Designing a minibinder against a DUF3024 protein

How can a small protein grip a surface where charged side chains lie among tryptophans and exposed loop backbone? Polar groups that give up water need new partners, while nonpolar patches need a cover of matching shape. The target is a DUF3024 domain-containing protein from the unclassified Parcubacteria group.

Target sequence: MDKFIEKIEKKFKVPDRAADKVHMKAEKVHGGYLIYESRLKWDDEKEWIKIEAAKIIFRKNPEKFLIYWKRASGKWEFYAGCRSFASALNIIDKDSHGCFWG

Starting binder: MEKIKLLLDFKDSSTIEIYMKDGKLYIKFPNYARGPKKKPLDLEDYKYILKEFKEFMKKYGYEENEEAKEILKVLEKKVKELE

Here is the predicted structure of the unmutated complex.
Amino acid sequence: MDKFIEKIEKKFKVPDRAADKVHMKAEKVHGGYLIYESRLKWDDEKEWIKIEAAKIIFRKNPEKFLIYWKRASGKWEFYAGCRSFASALNIIDKDSHGCFWG
Amino acid sequence: MEKIKLLLDFKDSSTIEIYMKDGKLYIKFPNYARGPKKKPLDLEDYKYILKEFKEFMKKYGYEENEEAKEILKVLEKKVKELE
């Protein structure tokens, strides 16, 4: 298991009460990781769908972690940069501006 | 006040809740773990939502619904203001 995927999935593990309807997952993408929601569709609750929530892009020299969010239009937009992977996860979890979840 | 659920096709078949309350337009994004959330919306987002809402009205027969017409007018005004 990729150690960053393990960290993401542990950080965003949903409460047991929601686990039958939603899981938070991660996958490797170019330059970093995609964090997405795998959830039952609201209108029929029989189909599982993928809702892209955030991307973390790794930069070097100096080491930085760039956070992107997906707008309602489907466009990825830069949110913030930080100096550690753990800080990136905390920023996404806190979601101070309502960008990542929904 | 009637809530109209719009299926917003982001290739992920996302659903939004859109309605009028006290003369204001509300757009929320349901979330099983965290509840419905307001997300920041820019011009491109509003244009996309406007397009999808027009298609929803036509597909489901809401073109003469008074609340749907009010939502449409507010969406059009918002797009105009941001352009």
């Amino acid at each position: 298991m990729d150690k960053f995927i393990e960290k993401i999935e542990k950080k965003f593990k949903v409460p047991d009460r929601a686990a039958d309807k939603v899981h938070m997952k991660a996958e490797k993408v170019h330059g970093g990781y995609l964090i997405y929601e795998s959830r039952l569709k609201w209108d029929d609750e029989k189909e599982w769908i993928k809702i892209e929530a955030a991307k973390i892009i790794f930069r070097k020299n100096p080491e930085k972690f760039l956070i992107y969010w997906k707008r309602a239009s489907g466009k990825w937009e830069f949110y913030a940069g930080c100096r550690s992977f753990a800080s990136a996860l905390n920023i996404i979890d806190k979601d101070s501006h309502g960008c990542f979840w929904g | 006040m009637e809530k109209i659920k719009l299926l917003l096709d982001f290739k992920d078949s996302s659903t939004i809740e859109i309605y009028m309350k006290d003369g204001k337009l509300y757009i929320k994004f349901p979330n099983y773990a965290r509840g419905p959330k307001k997300k920041p919306l820019d011009l491109e987002d509003y244009k996309y939502i406007l397009k999808e809402f027009k298609e929803f009205m036509k597909k489901y027969g809401y073109e003469e619904n008074e609340e749907a017409k009010e939502i449409l007018k507010v969406l059009e005004k918002k797009v105009k203001e941001l352009e």

All structures and outcomes here are predictions, with no affinity measurements behind them. Each variant mutates the template, meaning the best binder so far.

1. Problem: What follows from p.Tyr32Glu, p.Ala33Lys, p.Leu41Phe and p.Tyr48Phe? Binder Tyr32 lies against target Val22, Arg39 and Trp42, and Tyr48 against target Ser73. Solution: The variant ranks far worse, with no reliable binding arrangement. Exchanging a well-packed ring for a carboxylate may contribute.

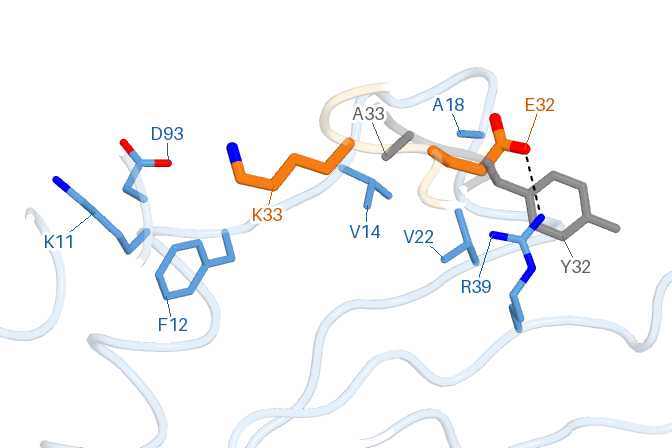
Mutations p.Tyr32Glu and p.Ala33Lys (old side chains gray, new orange) with target Val14, Val22 and Arg39 (blue). Each close-up shows one of several predicted models, with close polar atoms joined by dashes; the text follows the consensus of the predictions, so the two can differ.

2. Problem: Binder Asn31 and Lys39 hydrogen-bond to target Glu37 and the Lys70 backbone respectively, while Glu44 pairs with target Lys75. What do p.Asn31Ser, p.Lys39Arg and p.Glu44Arg do? Solution: Together they are predicted to impair binding greatly. The complex is too uncertain to show which is responsible.

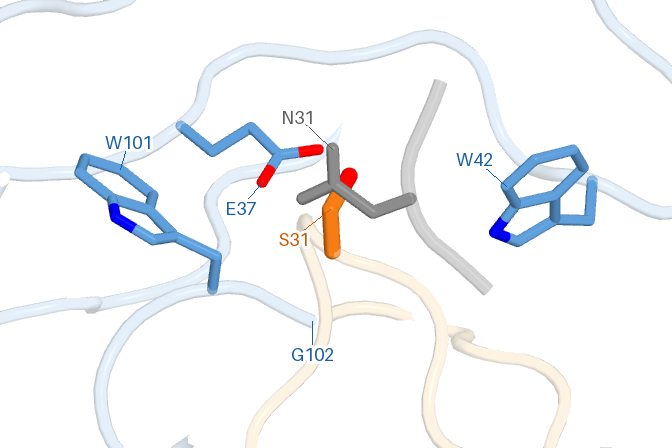
Mutation p.Asn31Ser with target Glu37 and Trp101.

3. Problem: How do p.Asp12Gly, p.Tyr32Gly, p.Arg34Lys and p.Lys39Gly fare? Binder Arg34 forms a salt bridge with target Asp93 and rests on target Trp101. Solution: The modelled interface deteriorates sharply, leaving no dependable placement. The glycines probably sacrifice packing and loosen the loops.

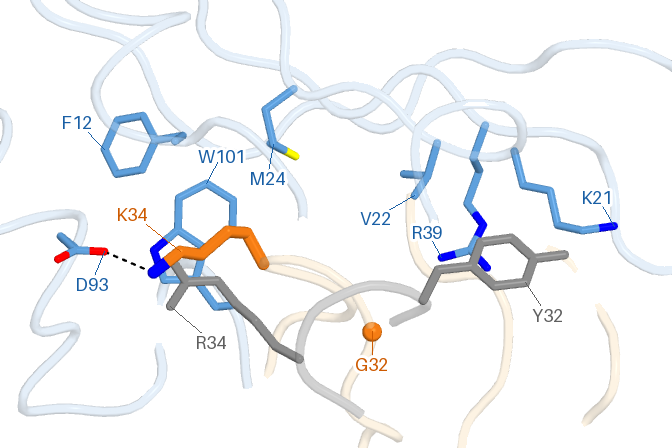
Mutations p.Tyr32Gly and p.Arg34Lys with target Val22, Asp93 and Trp101.

4. Problem: What about p.Phe10Trp, p.Lys39Met and p.Asp45Asn? Binder Phe10 touches target Ala72, while Asp45 pairs with target Arg71 and hydrogen-bonds to target Ala72 and Ser73. Solution: This ranks far worse, without a convincing complex. Neutralizing the aspartate may undo its hold on that loop.

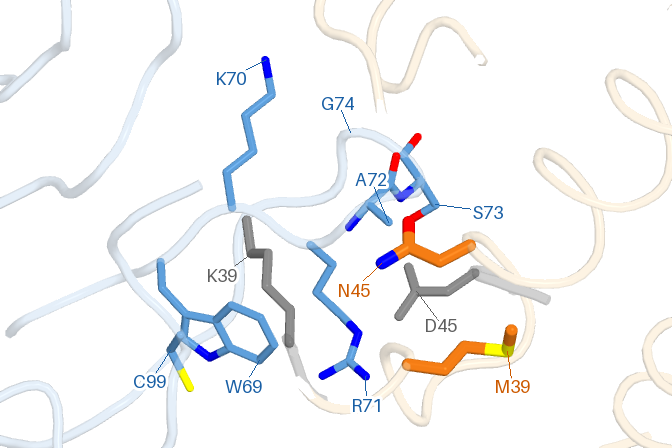
Mutations p.Asp45Asn and p.Lys39Met with target Lys70, Arg71 and Ser73.

5. Problem: Binder Asp12 grazes target Ile49 and Lys50, and Ser13 meets target Lys41. What follows from p.Asp12Glu, p.Ser13Gln and p.Asp45Ser? Solution: Predicted binding is severely impaired. New contacts cannot be assigned, but losing binder Asp45 is again a suspect.

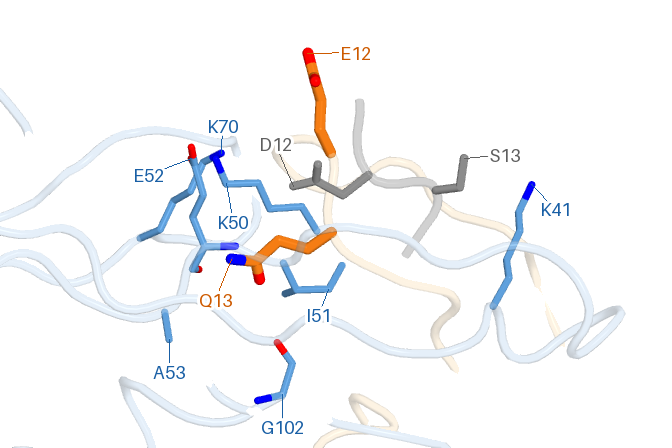
Mutations p.Ser13Gln and p.Asp12Glu with target Lys41, Lys50 and Ile51.

6. Problem: How do p.Asp12Thr, p.Pro30Trp and p.Tyr48Val fare? Binder Pro30 rests on target Trp42, and Tyr48 on target Ser73. Solution: The variant ranks better and becomes the template. Binder Thr12 skims target Lys70 to Ala72, Trp30 grazes target Gly102, Val48 still meets target Ser73, and Asn31 gains packing against target Trp101. These modest shifts single out no cause.

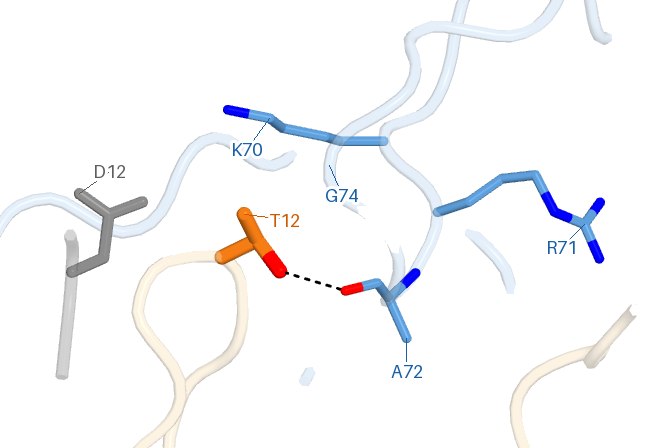
Mutation p.Asp12Thr with target Lys70, Arg71 and Ala72.

7. Problem: Binder Ser13 now grazes target Ile51, while Arg34 and Asp45 keep their salt bridges. What do p.Ser13Thr, p.Arg34Trp and p.Asp45Gln do? Solution: The modelled interface deteriorates greatly. No reliable arrangement emerges, plausibly because both charges disappear.

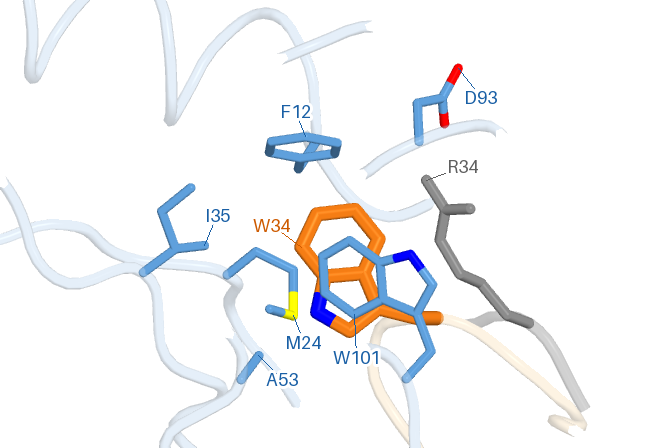
Mutation p.Arg34Trp with target Phe12, Asp93 and Trp101.

8. Problem: What comes of p.Leu7Phe, p.Arg34Gln, p.Leu41Phe and p.Glu44Lys? Binder Leu7 contacts target Trp42; Leu41 and Glu44 only brush the target's Arg71 to Ser73 loop. Solution: The variant ranks far worse and cannot be placed with confidence. Glutamine's inability to form a salt bridge with target Asp93 may matter.

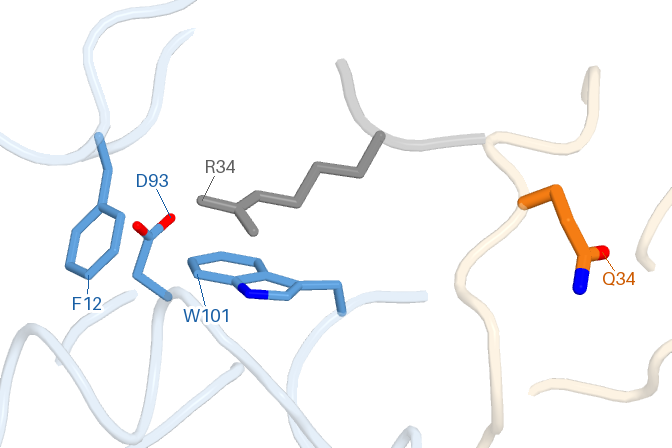
Mutation p.Arg34Gln with target Phe12, Asp93 and Trp101.

9. Problem: Binder Phe10 and Lys59, unlike Arg34, have no steady partner in this template. What about p.Phe10Trp, p.Arg34Phe, p.Glu44Trp and p.Lys59Gln? Solution: The set is predicted to impair binding severely, leaving the complex uncertain. An aromatic ring presumably cannot replace the arginine's polar bonds.

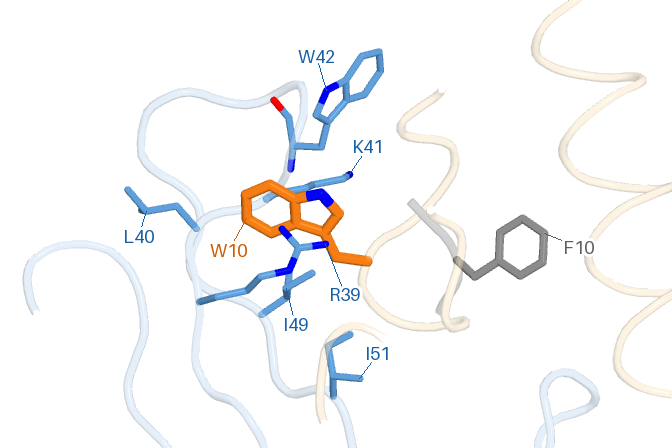
Mutation p.Phe10Trp with target Arg39, Trp42 and Ile49.

10. Problem: What follows from p.Phe10Leu, p.Ser13Gly, p.Asn31Ser and p.Ala33Met? Binder Asn31 contacts target Glu37 and Trp101, whereas Ala33 has no steady partner. Solution: The modelled interface improves, and all four mutations enter the template. Binder Ser31 keeps both contacts, and Met33 reaches target Val14 and Met24. Binder Thr12, Tyr32 and Lys39 gain hydrogen bonds to target Lys70, Glu37 and Cys99 respectively. Methionine covering a nonpolar patch probably helps, though its effect is not isolated.

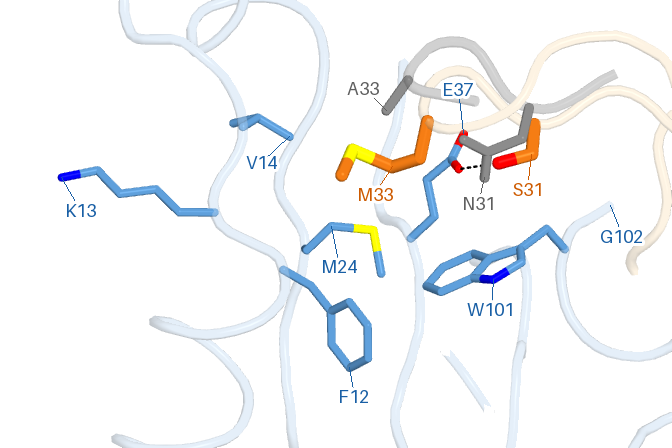
Mutations p.Asn31Ser and p.Ala33Met with target Val14, Met24 and Glu37.

11. Problem: How do p.Gly13Tyr, p.Phe29His, p.Tyr32Val and p.Asp42Glu fare? Binder Phe29 touches target Ala72 and Gly102, Tyr32 covers target Ala18 and Val22, and Asp42 pairs with target Arg71. Solution: They rank far worse, with no trustworthy placement. Lost aromatic packing or crowding at binder position 13 could be responsible.

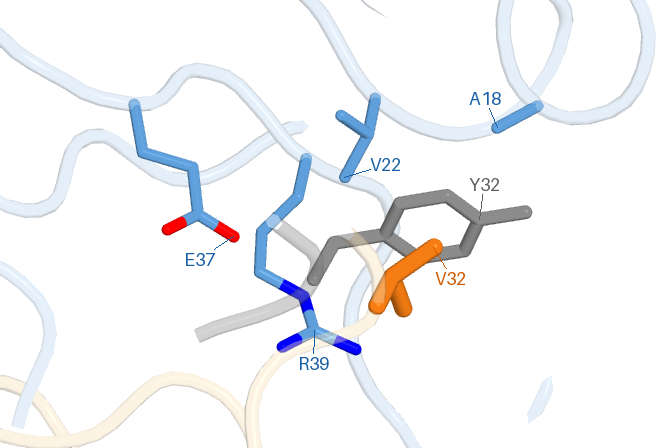
Mutation p.Tyr32Val with target Ala18, Val22 and Glu37.

12. Problem: Binder Leu7 touches target Trp42, Gly13 skims target Lys50 to Glu52, and Thr15 hydrogen-bonds to target Arg39. What do p.Leu7Glu, p.Leu10Phe, p.Gly13Asp and p.Thr15Gly do? Solution: The modelled interface deteriorates. Binder Glu7 loses the packing, Gly15 loses the hydrogen bond, and Thr12 loses its bonds to target Lys70 and Ala72. These losses probably add up.

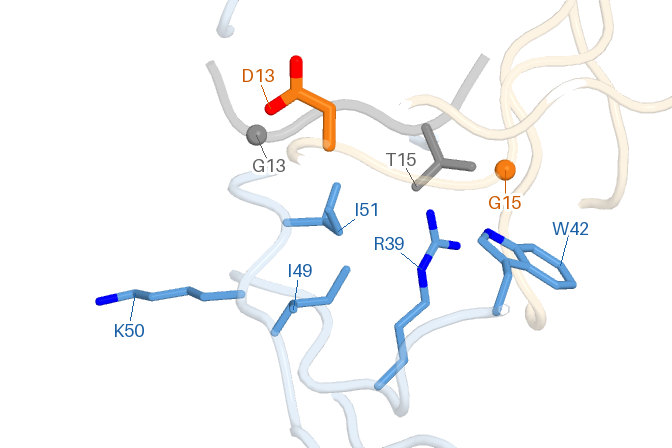
Mutations p.Gly13Asp and p.Thr15Gly with target Arg39, Ile49 and Ile51.

13. Problem: What about p.Leu10Phe, p.Ser31Asn, p.Lys39Gln and p.Leu41Phe? Binder Lys39 hydrogen-bonds to the backbone of target Lys70, Cys99 and Gly102. Solution: This ranks far worse. Binder Gln39 bonds to target Gly98 and Cys99 instead, Tyr32 loses its bond to target Glu37, and Met33 leaves target Met24. Lysine's ammonium group may be better suited to bridging the two target loops.

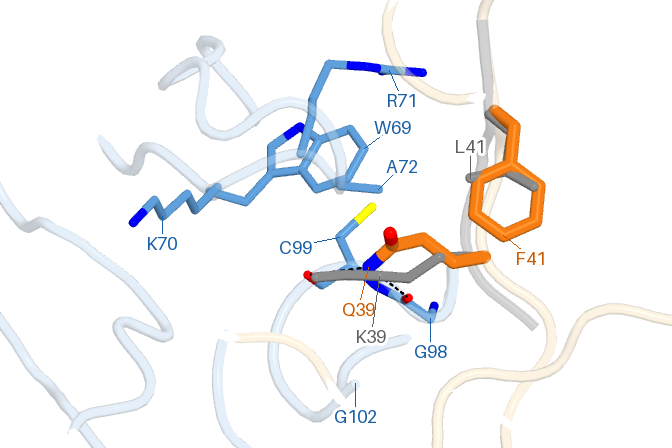
Mutations p.Lys39Gln and p.Leu41Phe with target Trp69, Ala72 and Cys99.

14. Problem: Binder Tyr60 hydrogen-bonds to target Asp43, while binder Leu8 and Lys28 lack steady contacts. What comes of p.Leu8Phe, p.Lys28Tyr and p.Tyr60Lys? Solution: The ranking is essentially unchanged, so the template stays. None of the new side chains engages the target, suggesting that the tyrosine's bond is dispensable.

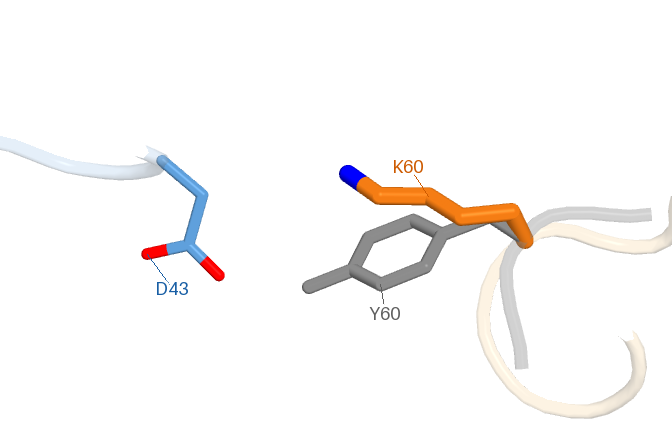
Mutation p.Tyr60Lys with target Asp43.

15. Problem: How do p.Asp9Gln, p.Met33Phe and p.Asp45Ser fare? Binder Asp9 and Asp45 pair with target Arg39 and Arg71 respectively, and Met33 covers target Val14 and Met24. Solution: They are predicted to impair binding. Binder Phe33 meets target Phe12, Met24 and Trp101, but both salt bridges vanish, along with hydrogen bonds from binder Thr12. The polar losses likely outweigh the new packing.

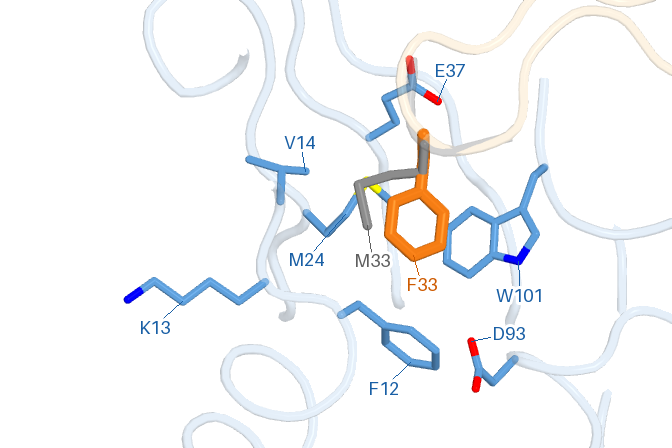
Mutation p.Met33Phe with target Phe12, Met24 and Trp101.

16. Problem: Binder Lys38 grazes target Gly98; binder Lys5 and Tyr26 have no steady partners. What do p.Lys5Arg, p.Tyr26Lys and p.Lys38Glu do? Solution: Predicted binding stays about level, and the template is kept. Binder Lys37 gains a salt bridge with target Asp95, but the mutated positions remain peripheral, which probably explains their tolerance.

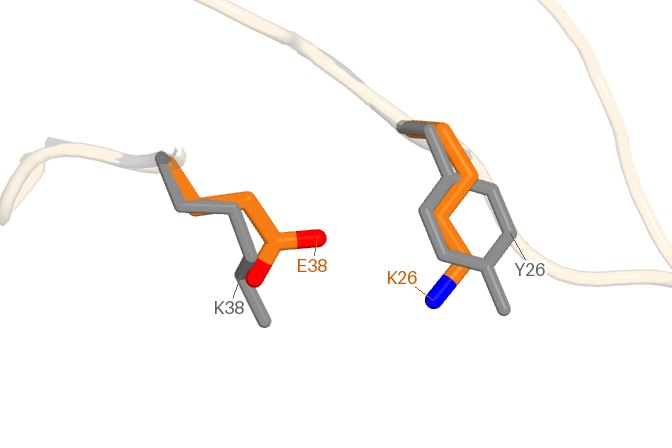
Mutations p.Lys38Glu and p.Tyr26Lys, with no target residue near enough to draw.

17. Problem: What follows from p.Ser31Asn, p.Asp42Glu and p.Glu44Arg? Binder Ser31 bonds to target Glu37, Asp42 pairs with target Arg71, and Glu44 brushes target Lys75. Solution: The modelled interface deteriorates sharply, with no credible arrangement. Arginine may repel target Lys75, and the longer acid may fit poorly.

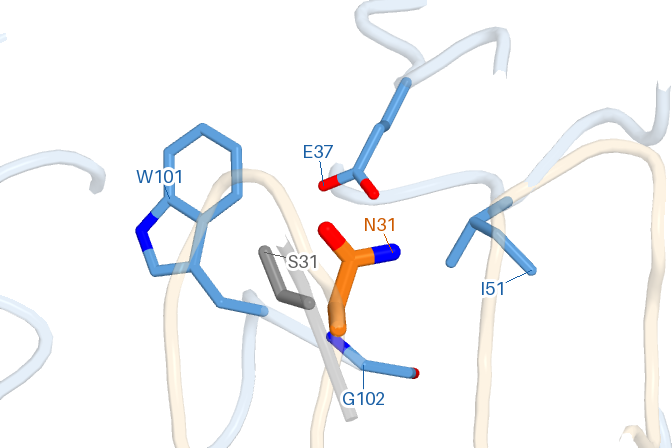
Mutation p.Ser31Asn with target Glu37 and Trp101.

18. Problem: Binder Ser31 and Met33 hold their contacts with target Glu37, Val14 and Met24, while binder Lys37 lacks a steady partner. What about p.Leu7Phe, p.Ser31Phe, p.Met33Gln and p.Lys37Thr? Solution: The variant ranks far worse. Binder Phe31 presses against target Glu37 without a hydrogen bond, and Gln33 trades nonpolar packing for a bond to the target's Phe12 backbone. Both swaps seem to mismatch the local polarity.

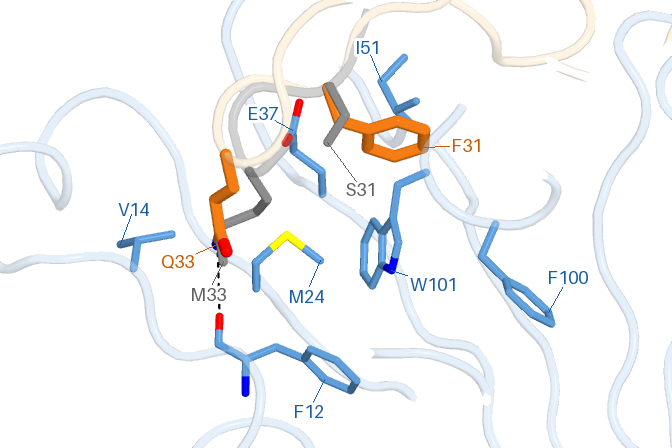
Mutations p.Ser31Phe and p.Met33Gln with target Phe12, Met24 and Glu37.

19. Problem: What comes of p.Leu7Ile, p.Asp9Ser and p.Ser31Thr? The old residues engage target Trp42, Arg39 and Glu37 respectively. Solution: The ranking hardly moves, and the template stays. All three interactions disappear, although binder Thr31 still touches target Trp101. The contacts do not explain this tolerance.

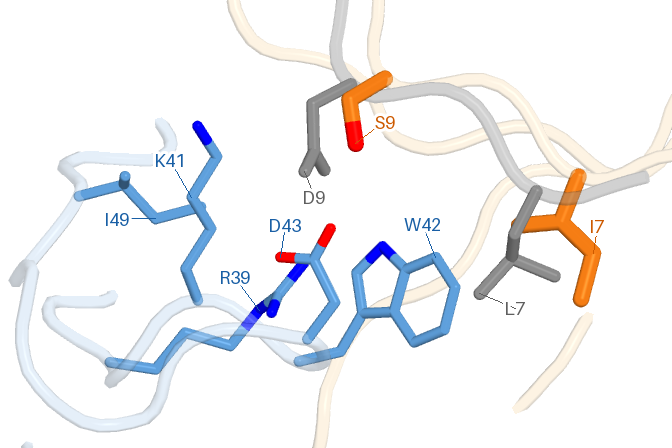
Mutations p.Asp9Ser and p.Leu7Ile with target Arg39, Lys41 and Trp42.

The best design is variant 10, which ranks far better than the start and has a confidently predicted interface. It carries p.Phe10Leu, p.Asp12Thr, p.Ser13Gly, p.Pro30Trp, p.Asn31Ser, p.Ala33Met and p.Tyr48Val.

Final binder: MEKIKLLLDLKTGSTIEIYMKDGKLYIKFWSYMRGPKKKPLDLEDYKVILKEFKEFMKKYGYEENEEAKEILKVLEKKVKELE

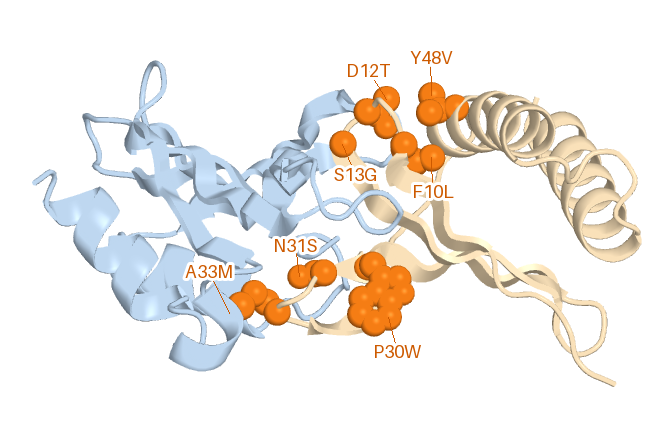
The final complex, target pale blue and binder pale orange, with side chains that differ from the start as orange spheres.

What does this target want? Because mutations always come in groups, individual roles are inferences. The predictions favor a charged framework: binder Arg34 against target Asp93 and Trp101, Lys39 bridging the backbone of target Lys70, Cys99 and Gly102, and the short acids Asp42 and Asp45 at target Arg71. They also favor aromatic rings at binder positions 29 and 32, methionine at 33 over target Val14 and Met24, and small polar residues at binder positions 12 and 31.

The predictions argue against removing those charges, placing phenylalanine at binder position 31 or 41, or making position 44 positive. Peripheral binder positions 5, 8, 26, 28, 38 and 60 appear freer to vary.